# Designing a minibinder for a bacterial DUF6876 protein

The target is a bacterial protein containing DUF6876, a domain of unknown function. Its site combines a helical face with a neighbouring strand and loops, offering aromatic, polar and charged side chains to an 85-residue minibinder.

Target sequence, which may represent a single domain: MTINREQLVQELETNLPHFTGTESYTNLRYPWLRSRFLLTDGTKYLAETANAFWLMDSIASHQTNHKVAAEPFQVWKLAVDEKRQAVLTCADGNETVLVHQEIPYTDFPLSEIALYAEQSDYLDGRVVMLTSEY

Starting binder: MITFRNMPYLDVVYALIDILADSGEREAKFLWQPLDDGDVVAVLLRRNDDGTYSVRVAAFDPETDDLDDVDFSDSELWRTYRRPR

Here is the predicted structure of the unmutated complex.
């Protein structure tokens, strides 16, 4: 069954705020990473519901940049304009921009989303979470 | 050999889709990113019958294997993309 864009936006806007912590982690294994890349319950829901595993892949791919990987706490933002063009940015916790990536097209349903990517020594990996889950 | 060193994954994917679409070939392999441990990440791109593109990614040791021999069948990263409008 095909969900139209307005219904998808409504579902996401209704459900995303309810993720305020996580009960589990989902390990995404990437050939270019030697440590774990982990989704919370909220970011797994986002990736599945918005068909946004590409966003997780992109965040993970930037971890090969040593300046990015050196930051234990990263703020990722996706902004999507009316022409479905997008900008993905990463900043450290002090608003220093580490990544600015223009994306020529996305069908990502929301006009914006912010995620945190935090290194966890306990989990031996980087955890990607919704800002509501922090 | 063609490499996309330090290019973000999604930029690599869309650049390769344009290359493959322009060439008329159904698949191609490309080098993407050397890793600190000496492995190199390679990308296999294939055009599907429905107009989408399948991407597989694998790391290999270039001192022991050639790109043409890289085995992508065990790739855990398998995504499908559409060419941008």
């Amino acid at each position: 069954m095909t969900i139209n864009r307005e219904q998808l936006v409504q579902e996401l806007e209704t459900n995303l705020p309810h993720f305020t912590g996580t009960e589990s982690y989902t390990n995404l294994r990437y050939p270019w990473l030697r440590s774990r890349f982990l989704l919370t319950d909220g970011t797994k829901y986002l990736a599945e519901t918005a068909n946004a595993f590409w966003l997780m892949d992109s965040i993970a791919s930037h971890q090969t940049n040593h300046k990015v990987a050196a930051e234990p706490f990263q703020v990722w933002k996706l902004a999507v304009d009316e022409k479905r063009q997008a900008v993905l940015t990463c900043a450290d916790g002090n608003e220093t921009v580490l990544v600015h990536q223009e994306i020529p097209y996305t069908d990502f349903p929301l006009s914006e989303i912010a995620l945190y990517a935090e290194q966890s020594d306990y989990l031996d990996g980087r955890v990607v979470m919704l800002t509501s889950e922090y | 050999m063609i490499t996309f060193r330090n290019m973000p994954y999604l930029d690599v994917v869309y650049a390769l889709i344009d290359i493959l679409a322009d060439s008329g070939e159904r698949e191609a392999k490309f080098l993407w990113q050397p890793l600190d441990d000496g492995d190199v990440v390679a990308v296999l791109l294939r055009r599907n019958d429905d107009g989408t593109y399948s991407v597989r990614v694998a790391a290999f040791d270039p001192e022991t294997d050639d790109l043409d021999d890289v085995d992508f069948s065990d790739s855990e990263l398998w995504r499908t993309y559409r060419r941008p409008r």

Every structure and every verdict on binding here comes from computation, not measurement. Each candidate carries a few swaps in the binder and is compared with the parent sequence, the best design up to that point.

## The start of the first helix

The first candidate combines Tyr9Arg and Gln33Arg, and is predicted to bind far more weakly than the parent sequence. Binder Tyr9 lies against target Trp32, Asp57 and Ser61, and its backbone hydrogen-bonds to Ser61, while binder Gln33 has no lasting contact. Arginine might seem a good partner for Asp57, but the model finds no reliable way to dock this candidate.

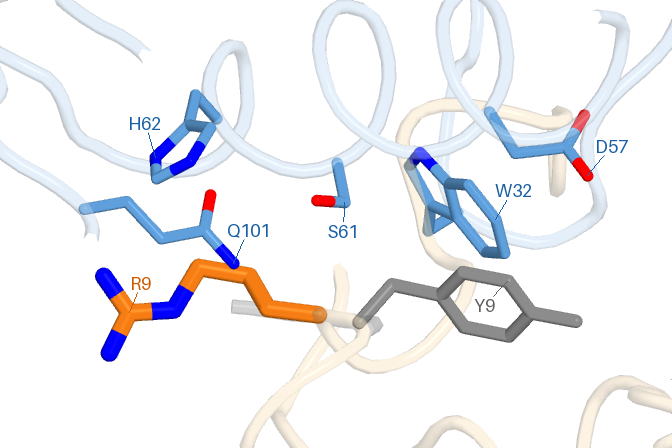
Tyr9Arg is laid onto the earlier pose near target Trp32, Asp57 and Ser61, with the old side chain gray, the new one orange and target residues blue. Dashes in these pictures mark polar contacts in a single prediction; a bond that most other predictions lack is treated as absent in the text.

Predicted affinity for the Tyr9Asn, Asp11Asn, Asp37Asn and Arg79Leu candidate drops sharply. Besides replacing the ring and neutralising the marginal Asp11, it removes the charges behind two salt bridges, binder Asp37 to target Arg34 and binder Arg79 to target Asp57. No convincing complex emerges to show which loss matters.

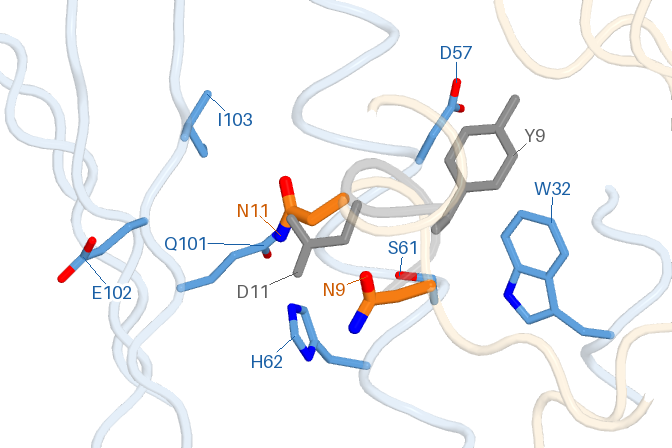
Tyr9Asn and Asp11Asn are laid onto the earlier pose near target Trp32, Asp57, Ser61 and Gln101.

With Pro8Ser and Tyr9Met, the binder is expected to hold the target much less firmly. Binder Pro8 rests on target His62 and Gln101 just before the helix. Both replacements are more flexible, which may unsettle this corner, but their placement is too uncertain to tell.

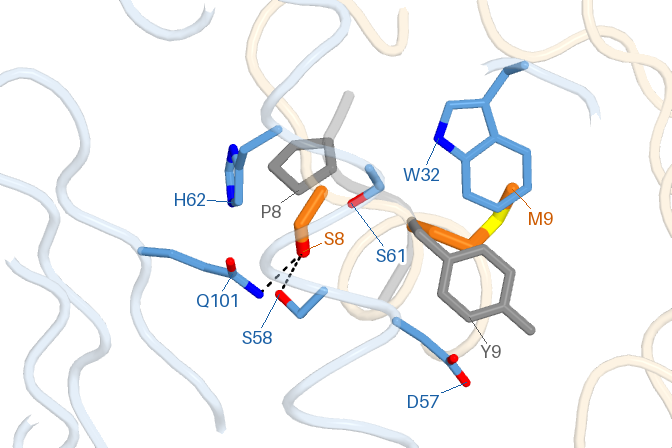
Pro8Ser and Tyr9Met appear with target Trp32, Ser61, His62 and Gln101.

Against the parent sequence, the Leu10His, Leu35Tyr, Asp36Tyr and Arg85Trp candidate is a far weaker predicted binder. Binder Leu10 sits against target Trp54 and Ile103, and binder Leu35 against target Trp32; the other two positions contribute little contact. A polar histidine plausibly suits the first, oily patch poorly, though no dependable pose confirms this.

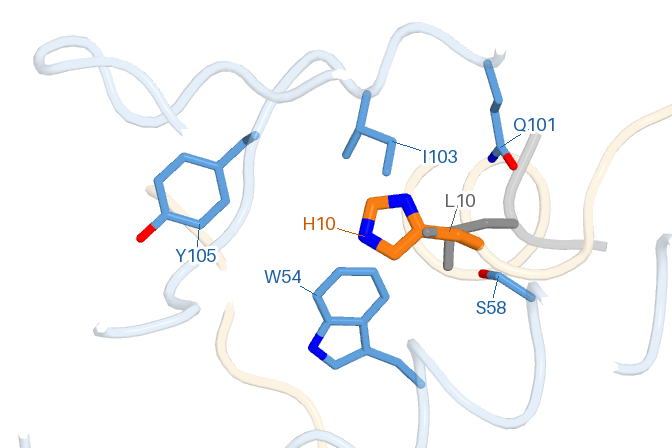
Leu10His is shown with target Trp54, Ser58 and Ile103.

Predicted affinity with Pro8Glu and Glu76Ser stays about the same. Binder Glu8 hydrogen-bonds to target His62, while binder Ser76 still touches target Arg29 but loses the salt bridge. Target Arg34 trades binder Asp37 and Asp39 for Asp36. These exchanges may cancel, and the parent sequence stays.

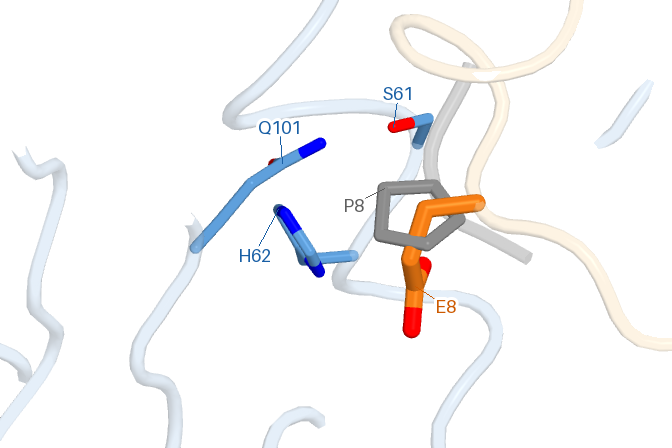
Pro8Glu is shown with target Ser61, His62 and Gln101.

With Tyr9Val and Leu35Gln, the modelled binder holds the target much more firmly. Binder Val9 gives up target Trp32 but keeps Asp57, Ser61 and the backbone hydrogen bond. Binder Gln35 also leaves that tryptophan, settling on target Thr64, and binder Pro34 now touches both. Binder Tyr14 gains a hydrogen bond to the backbone of target Tyr105. A compact valine may let the surfaces seat better, though neither swap is tested alone. Both enter the parent sequence.

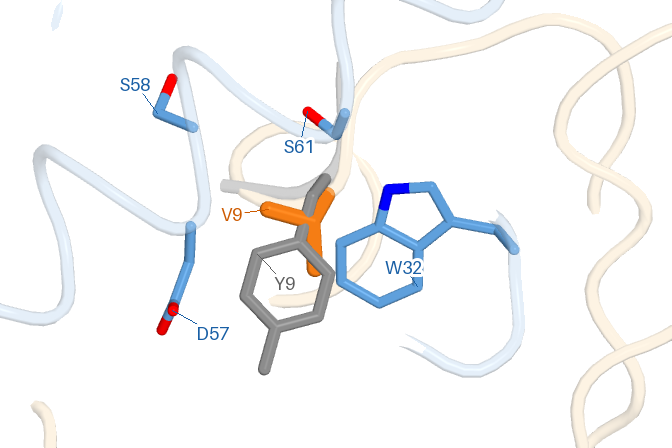
Tyr9Val appears with target Trp32, Asp57, Ser58 and Ser61.

## The rim and the hydrophobic patches

The Glu27Arg and Asp66Ser candidate and the parent sequence are predicted to bind about equally. Neither binder position steadily touches the target before or after, which probably explains the indifference to charge. Some contacts shift elsewhere, and neither swap is kept.

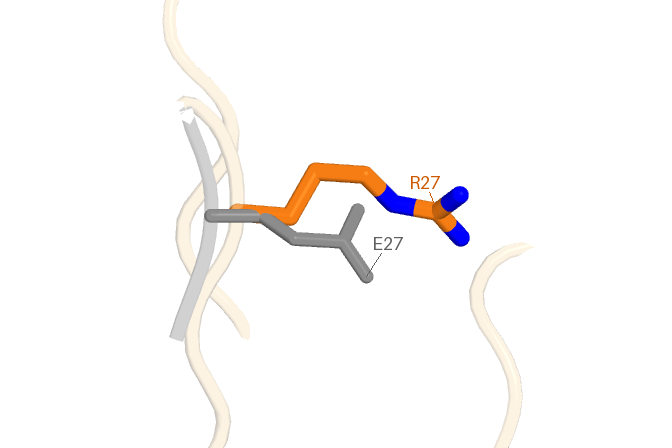
Glu27Arg is shown with no target residue close enough to draw.

Predicted affinity for Pro8Arg with Glu76Gln falls steeply, and no trustworthy pose remains. In the parent sequence, binder Pro8 touches target His62 and binder Glu76 touches target Arg29. Both positions accepted other residues earlier, so the trouble may lie in these particular replacements, perhaps the long, positive arginine.

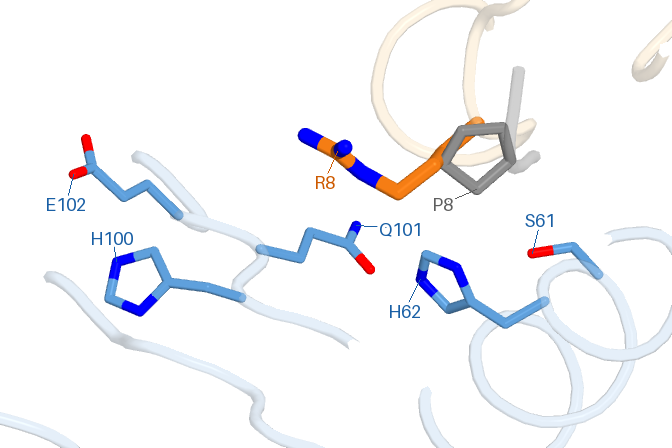
Pro8Arg appears with target Ser61, His62 and Gln101.

With Leu10Ile and Asp39Ile, the binder is computed to hold less firmly. Binder Ile10 keeps target Trp54 and Ile103 but trades Ser58 for Gln101. Binder Ile39 lies against target Trp32 and Arg34, replacing a salt bridge to that arginine. The added nonpolar contact brings no net benefit.

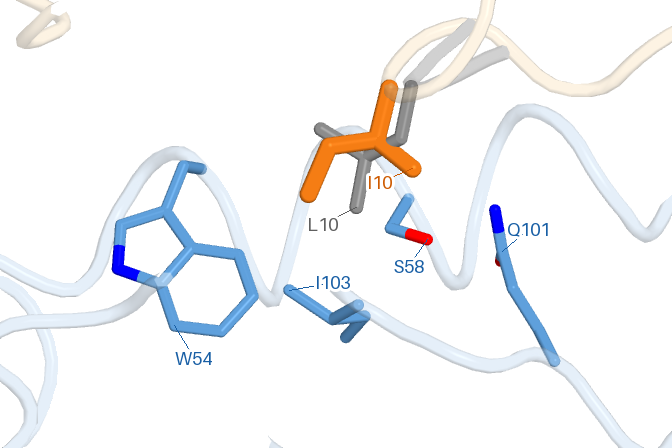
Leu10Ile is shown with target Trp54, Ser58, Gln101 and Ile103.

Compared with the parent sequence, the Val57Thr, Leu77Val, Tyr81Glu and Pro84Ala candidate binds more weakly in the prediction, and docks differently. Binder Thr57 adds a hydrogen bond to the backbone of target Pro31. However, the other three positions lose their packing on target Trp32 and Asp57, Trp54, and Pro104, respectively. One polar bond seems a poor return for that much surface.

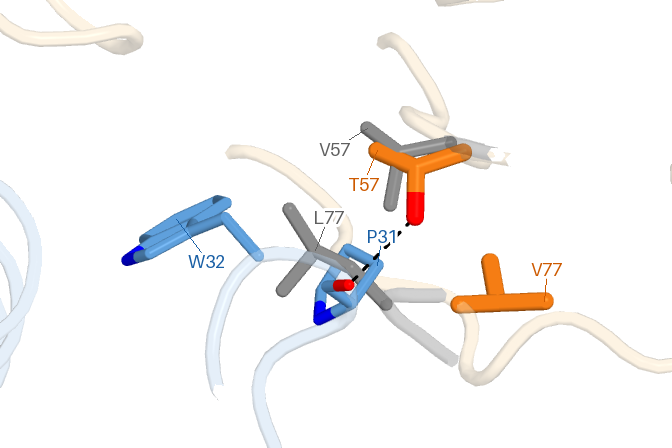
Val57Thr and Leu77Val appear with target Pro31 and Trp32, the old binder laid onto the new pose.

Predicted affinity for Pro8Tyr with Asp11Leu goes down a long way. A bulky ring replaces the proline beside target His62, and leucine cannot make binder Asp11's hydrogen bond to target Gln101. Crowding is one possible cause, but the model cannot place this candidate with confidence.

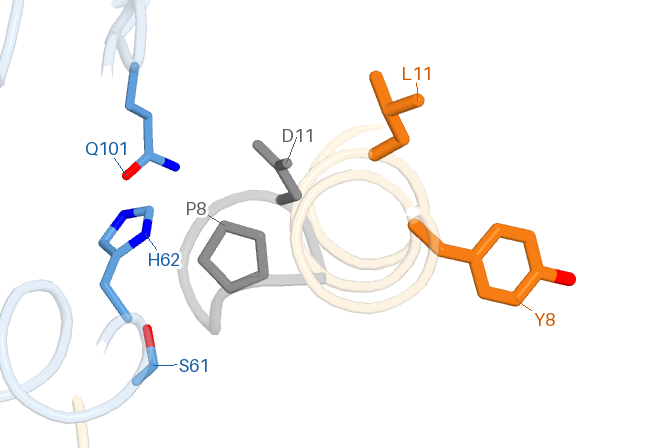
Pro8Tyr and Asp11Leu are laid onto the earlier pose beside target Ser61, His62 and Gln101.

With Tyr14Phe and Leu77Asp, the expected hold is far looser, and docking is again unresolved. Phenylalanine lacks the hydroxyl available to bond with the backbone of target Tyr105. Binder position 77, previously against target Trp32 and Asp57, would now bring a negative charge near another, a plausible source of repulsion.

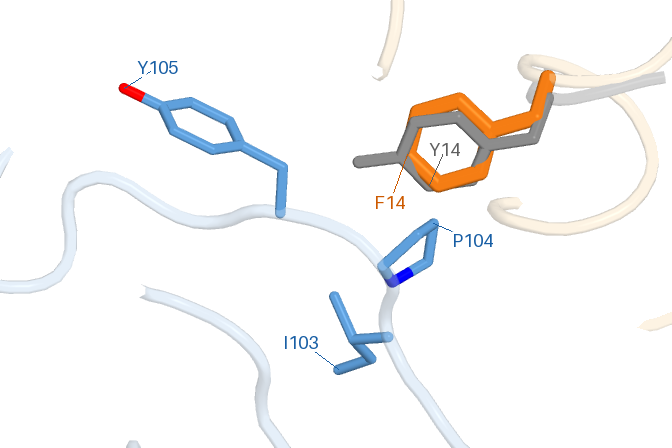
Tyr14Phe is shown with target Ile103, Pro104 and Tyr105.

## Around the target's Pro31 and Trp32

The Asp39Pro, Arg47Asp, Val57Phe and Phe72Arg candidate is predicted to bind tighter than the parent sequence. Binder Pro39 exchanges the salt bridge with target Arg34 for contact with target Trp32. Binder Phe57 covers both target Pro31 and Trp32, where valine reached only the proline. Positions 47 and 72 stay off the interface. Elsewhere, binder Tyr81 hydrogen-bonds to target Asp57 and binder Arg82 reaches target Asp107, while binder Leu77 loses its packing. Ring against ring is a reasonable explanation, but the credit is shared, and all four swaps carry forward.

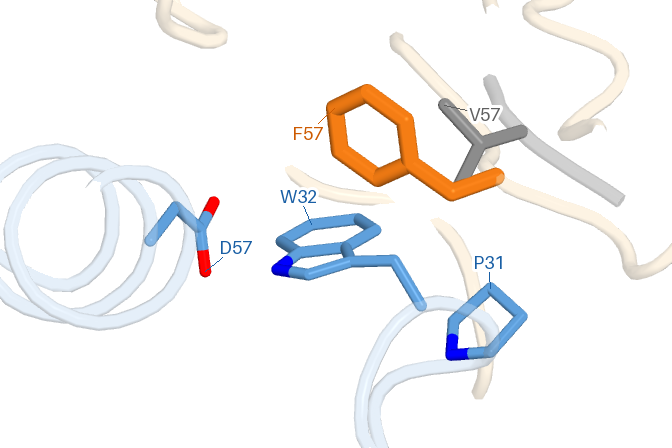
Val57Phe appears with target Pro31, Trp32 and Asp57.

Predicted affinity with Pro34His and Val41Ala declines greatly. Binder His34 hydrogen-bonds to target Thr64 but abandons the proline's packing on that residue and target Trp32. Binder Ala41 only grazes target Pro31 and Trp32, which valine covered. Both swaps thin the nonpolar shell around the tryptophan, the likely cost.

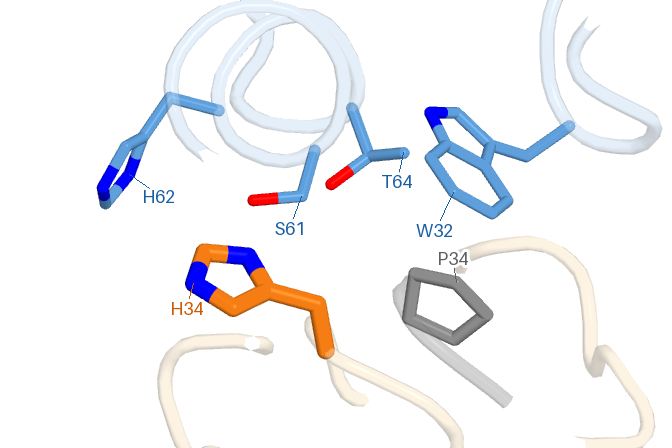
Pro34His is shown with target Trp32, Ser61, His62 and Thr64.

With Gln35Glu and Pro39Ser, the modelled binder holds the target far less firmly. Binder Glu35 stays on target Thr64 but lacks glutamine's hydrogen bond to target His66, and binder Ser39 lets go of target Trp32. Binder Pro34 also slips off Thr64, suggesting that the loop as a whole sits less well.

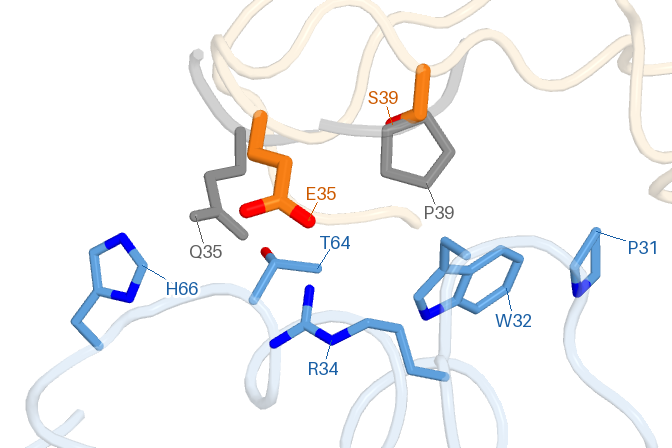
Gln35Glu and Pro39Ser appear with target Trp32, Arg34, Thr64 and His66.

## The target's helix and flanking loops

Set beside the parent sequence, the Asp11Thr, Tyr14Leu, Arg79Met and Pro84Ile candidate is predicted to bind much more weakly. Binder Met79 keeps target Phe53 but cannot form arginine's salt bridge to target Asp57. Binder Thr11 loses the hydrogen bond to target Gln101, and binder Leu14 leaves target Pro104 and Tyr105. Binder Ile84 gains contact with Tyr105, apparently too little to compensate.

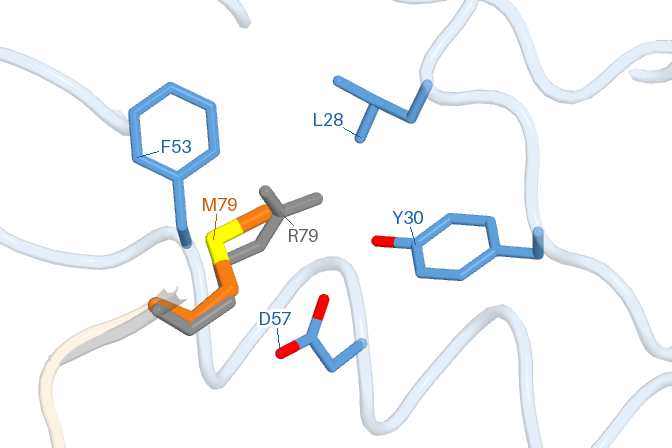
Arg79Met is shown with target Leu28, Tyr30, Phe53 and Asp57.

Predicted affinity for Tyr14Asp with Leu16Met goes up, and both swaps join the parent sequence. Neither new side chain steadily touches the target. Binder Arg83 takes over from Tyr14 in bonding to the backbone of target Tyr105, and binder Val9 and Leu10 gain target Ser58, so the benefit may be indirect. Tyr14 and the bond from binder Asp11 to target Gln101, also lost here, are therefore dispensable in this setting. That points toward Arg79Met in the previous candidate, without proving it.

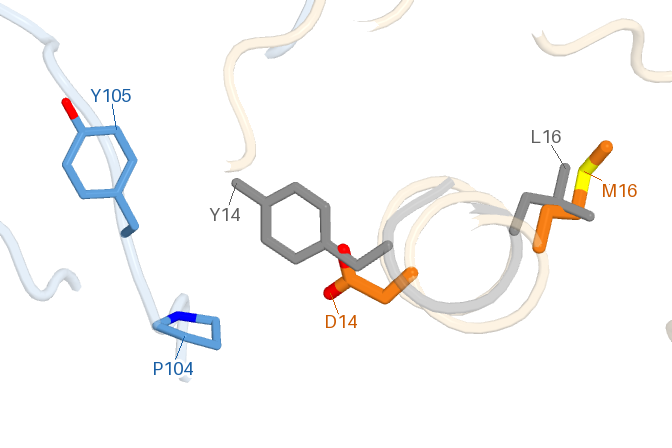
Tyr14Asp and Leu16Met appear with target Pro104 and Tyr105.

With Leu10Ile and Arg82Lys, the binder is expected to hold about as firmly, and the parent sequence stays. Binder Ile10 retains target Trp54 and Ile103 while losing Ser58. Binder Lys82 preserves the salt bridge to target Asp107 and touches target Asn51 instead of Tyr105. Each swap conserves the basic chemistry. This hints that Asp39Ile caused the earlier decline with Leu10Ile, although the backgrounds differ.

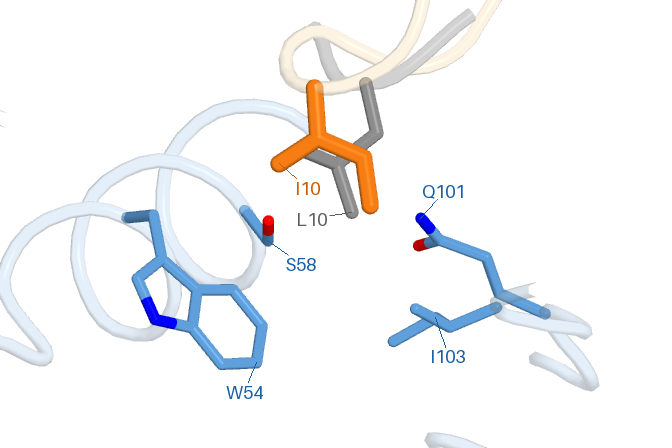
Leu10Ile appears with target Trp54, Ser58, Gln101 and Ile103.

The Pro34Glu and Ala59Arg candidate is a weaker predicted binder than the parent sequence. Binder Glu34 keeps target Thr64 but loses target Trp32. Binder Arg59 touches target Pro31 and hydrogen-bonds to its backbone, where alanine hardly reached, but binder Val41 loses that proline. Again, a new hydrogen bond seems not to repay lost packing.

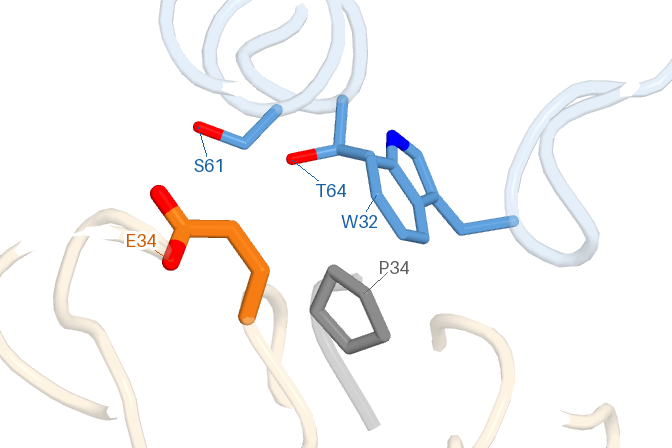
Pro34Glu is shown with target Trp32, Ser61 and Thr64.

## The whole interface

The best design carries Tyr9Val, Tyr14Asp, Leu16Met, Leu35Gln, Asp39Pro, Arg47Asp, Val57Phe and Phe72Arg. It is predicted to bind far better than the starting sequence, with a confidently modelled interface.

Final binder: MITFRNMPVLDVVDAMIDILADSGEREAKFLWQPQDDGPVVAVLLRDNDDGTYSVRFAAFDPETDDLDDVDRSDSELWRTYRRPR

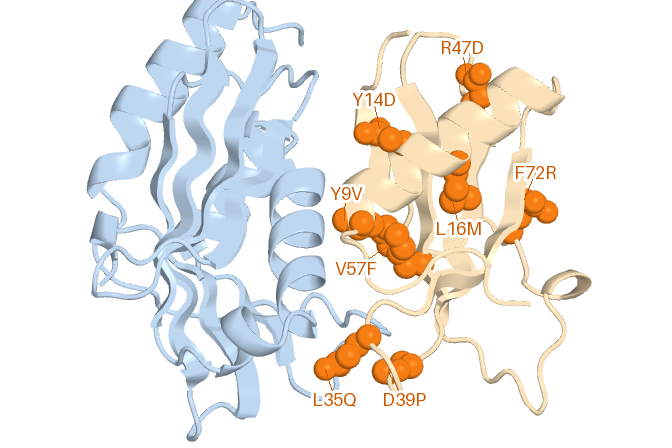
The final complex shows the target in pale blue and the binder in pale orange, with side chains that differ from the start as orange spheres.

The predictions favor a nonpolar, ring-rich cradle around target Pro31 and Trp32, built from binder Trp32, Pro34, Pro39, Val41 and Phe57, with a neutral Gln35 beside target Thr64. Along the target's helix, they favor Pro8 by target His62, a compact Val9 whose backbone bonds to target Ser61, and leucine or possibly isoleucine at position 10 against target Trp54 and Ile103.

Polar groups complete the favored interface. Binder Arg79 and Tyr81 engage target Asp57 while covering target Phe53 and Trp54, a positive residue at 82 meets target Asp107, and binder Arg83 and Pro84 meet target Tyr105.

Because the swaps come in groups, the warnings are inferences. The predictions discourage bulky residues at binder position 8, histidine at 10, uncharged replacements for Arg79, and small or polar substitutes in the cradle, even when they bring a new hydrogen bond.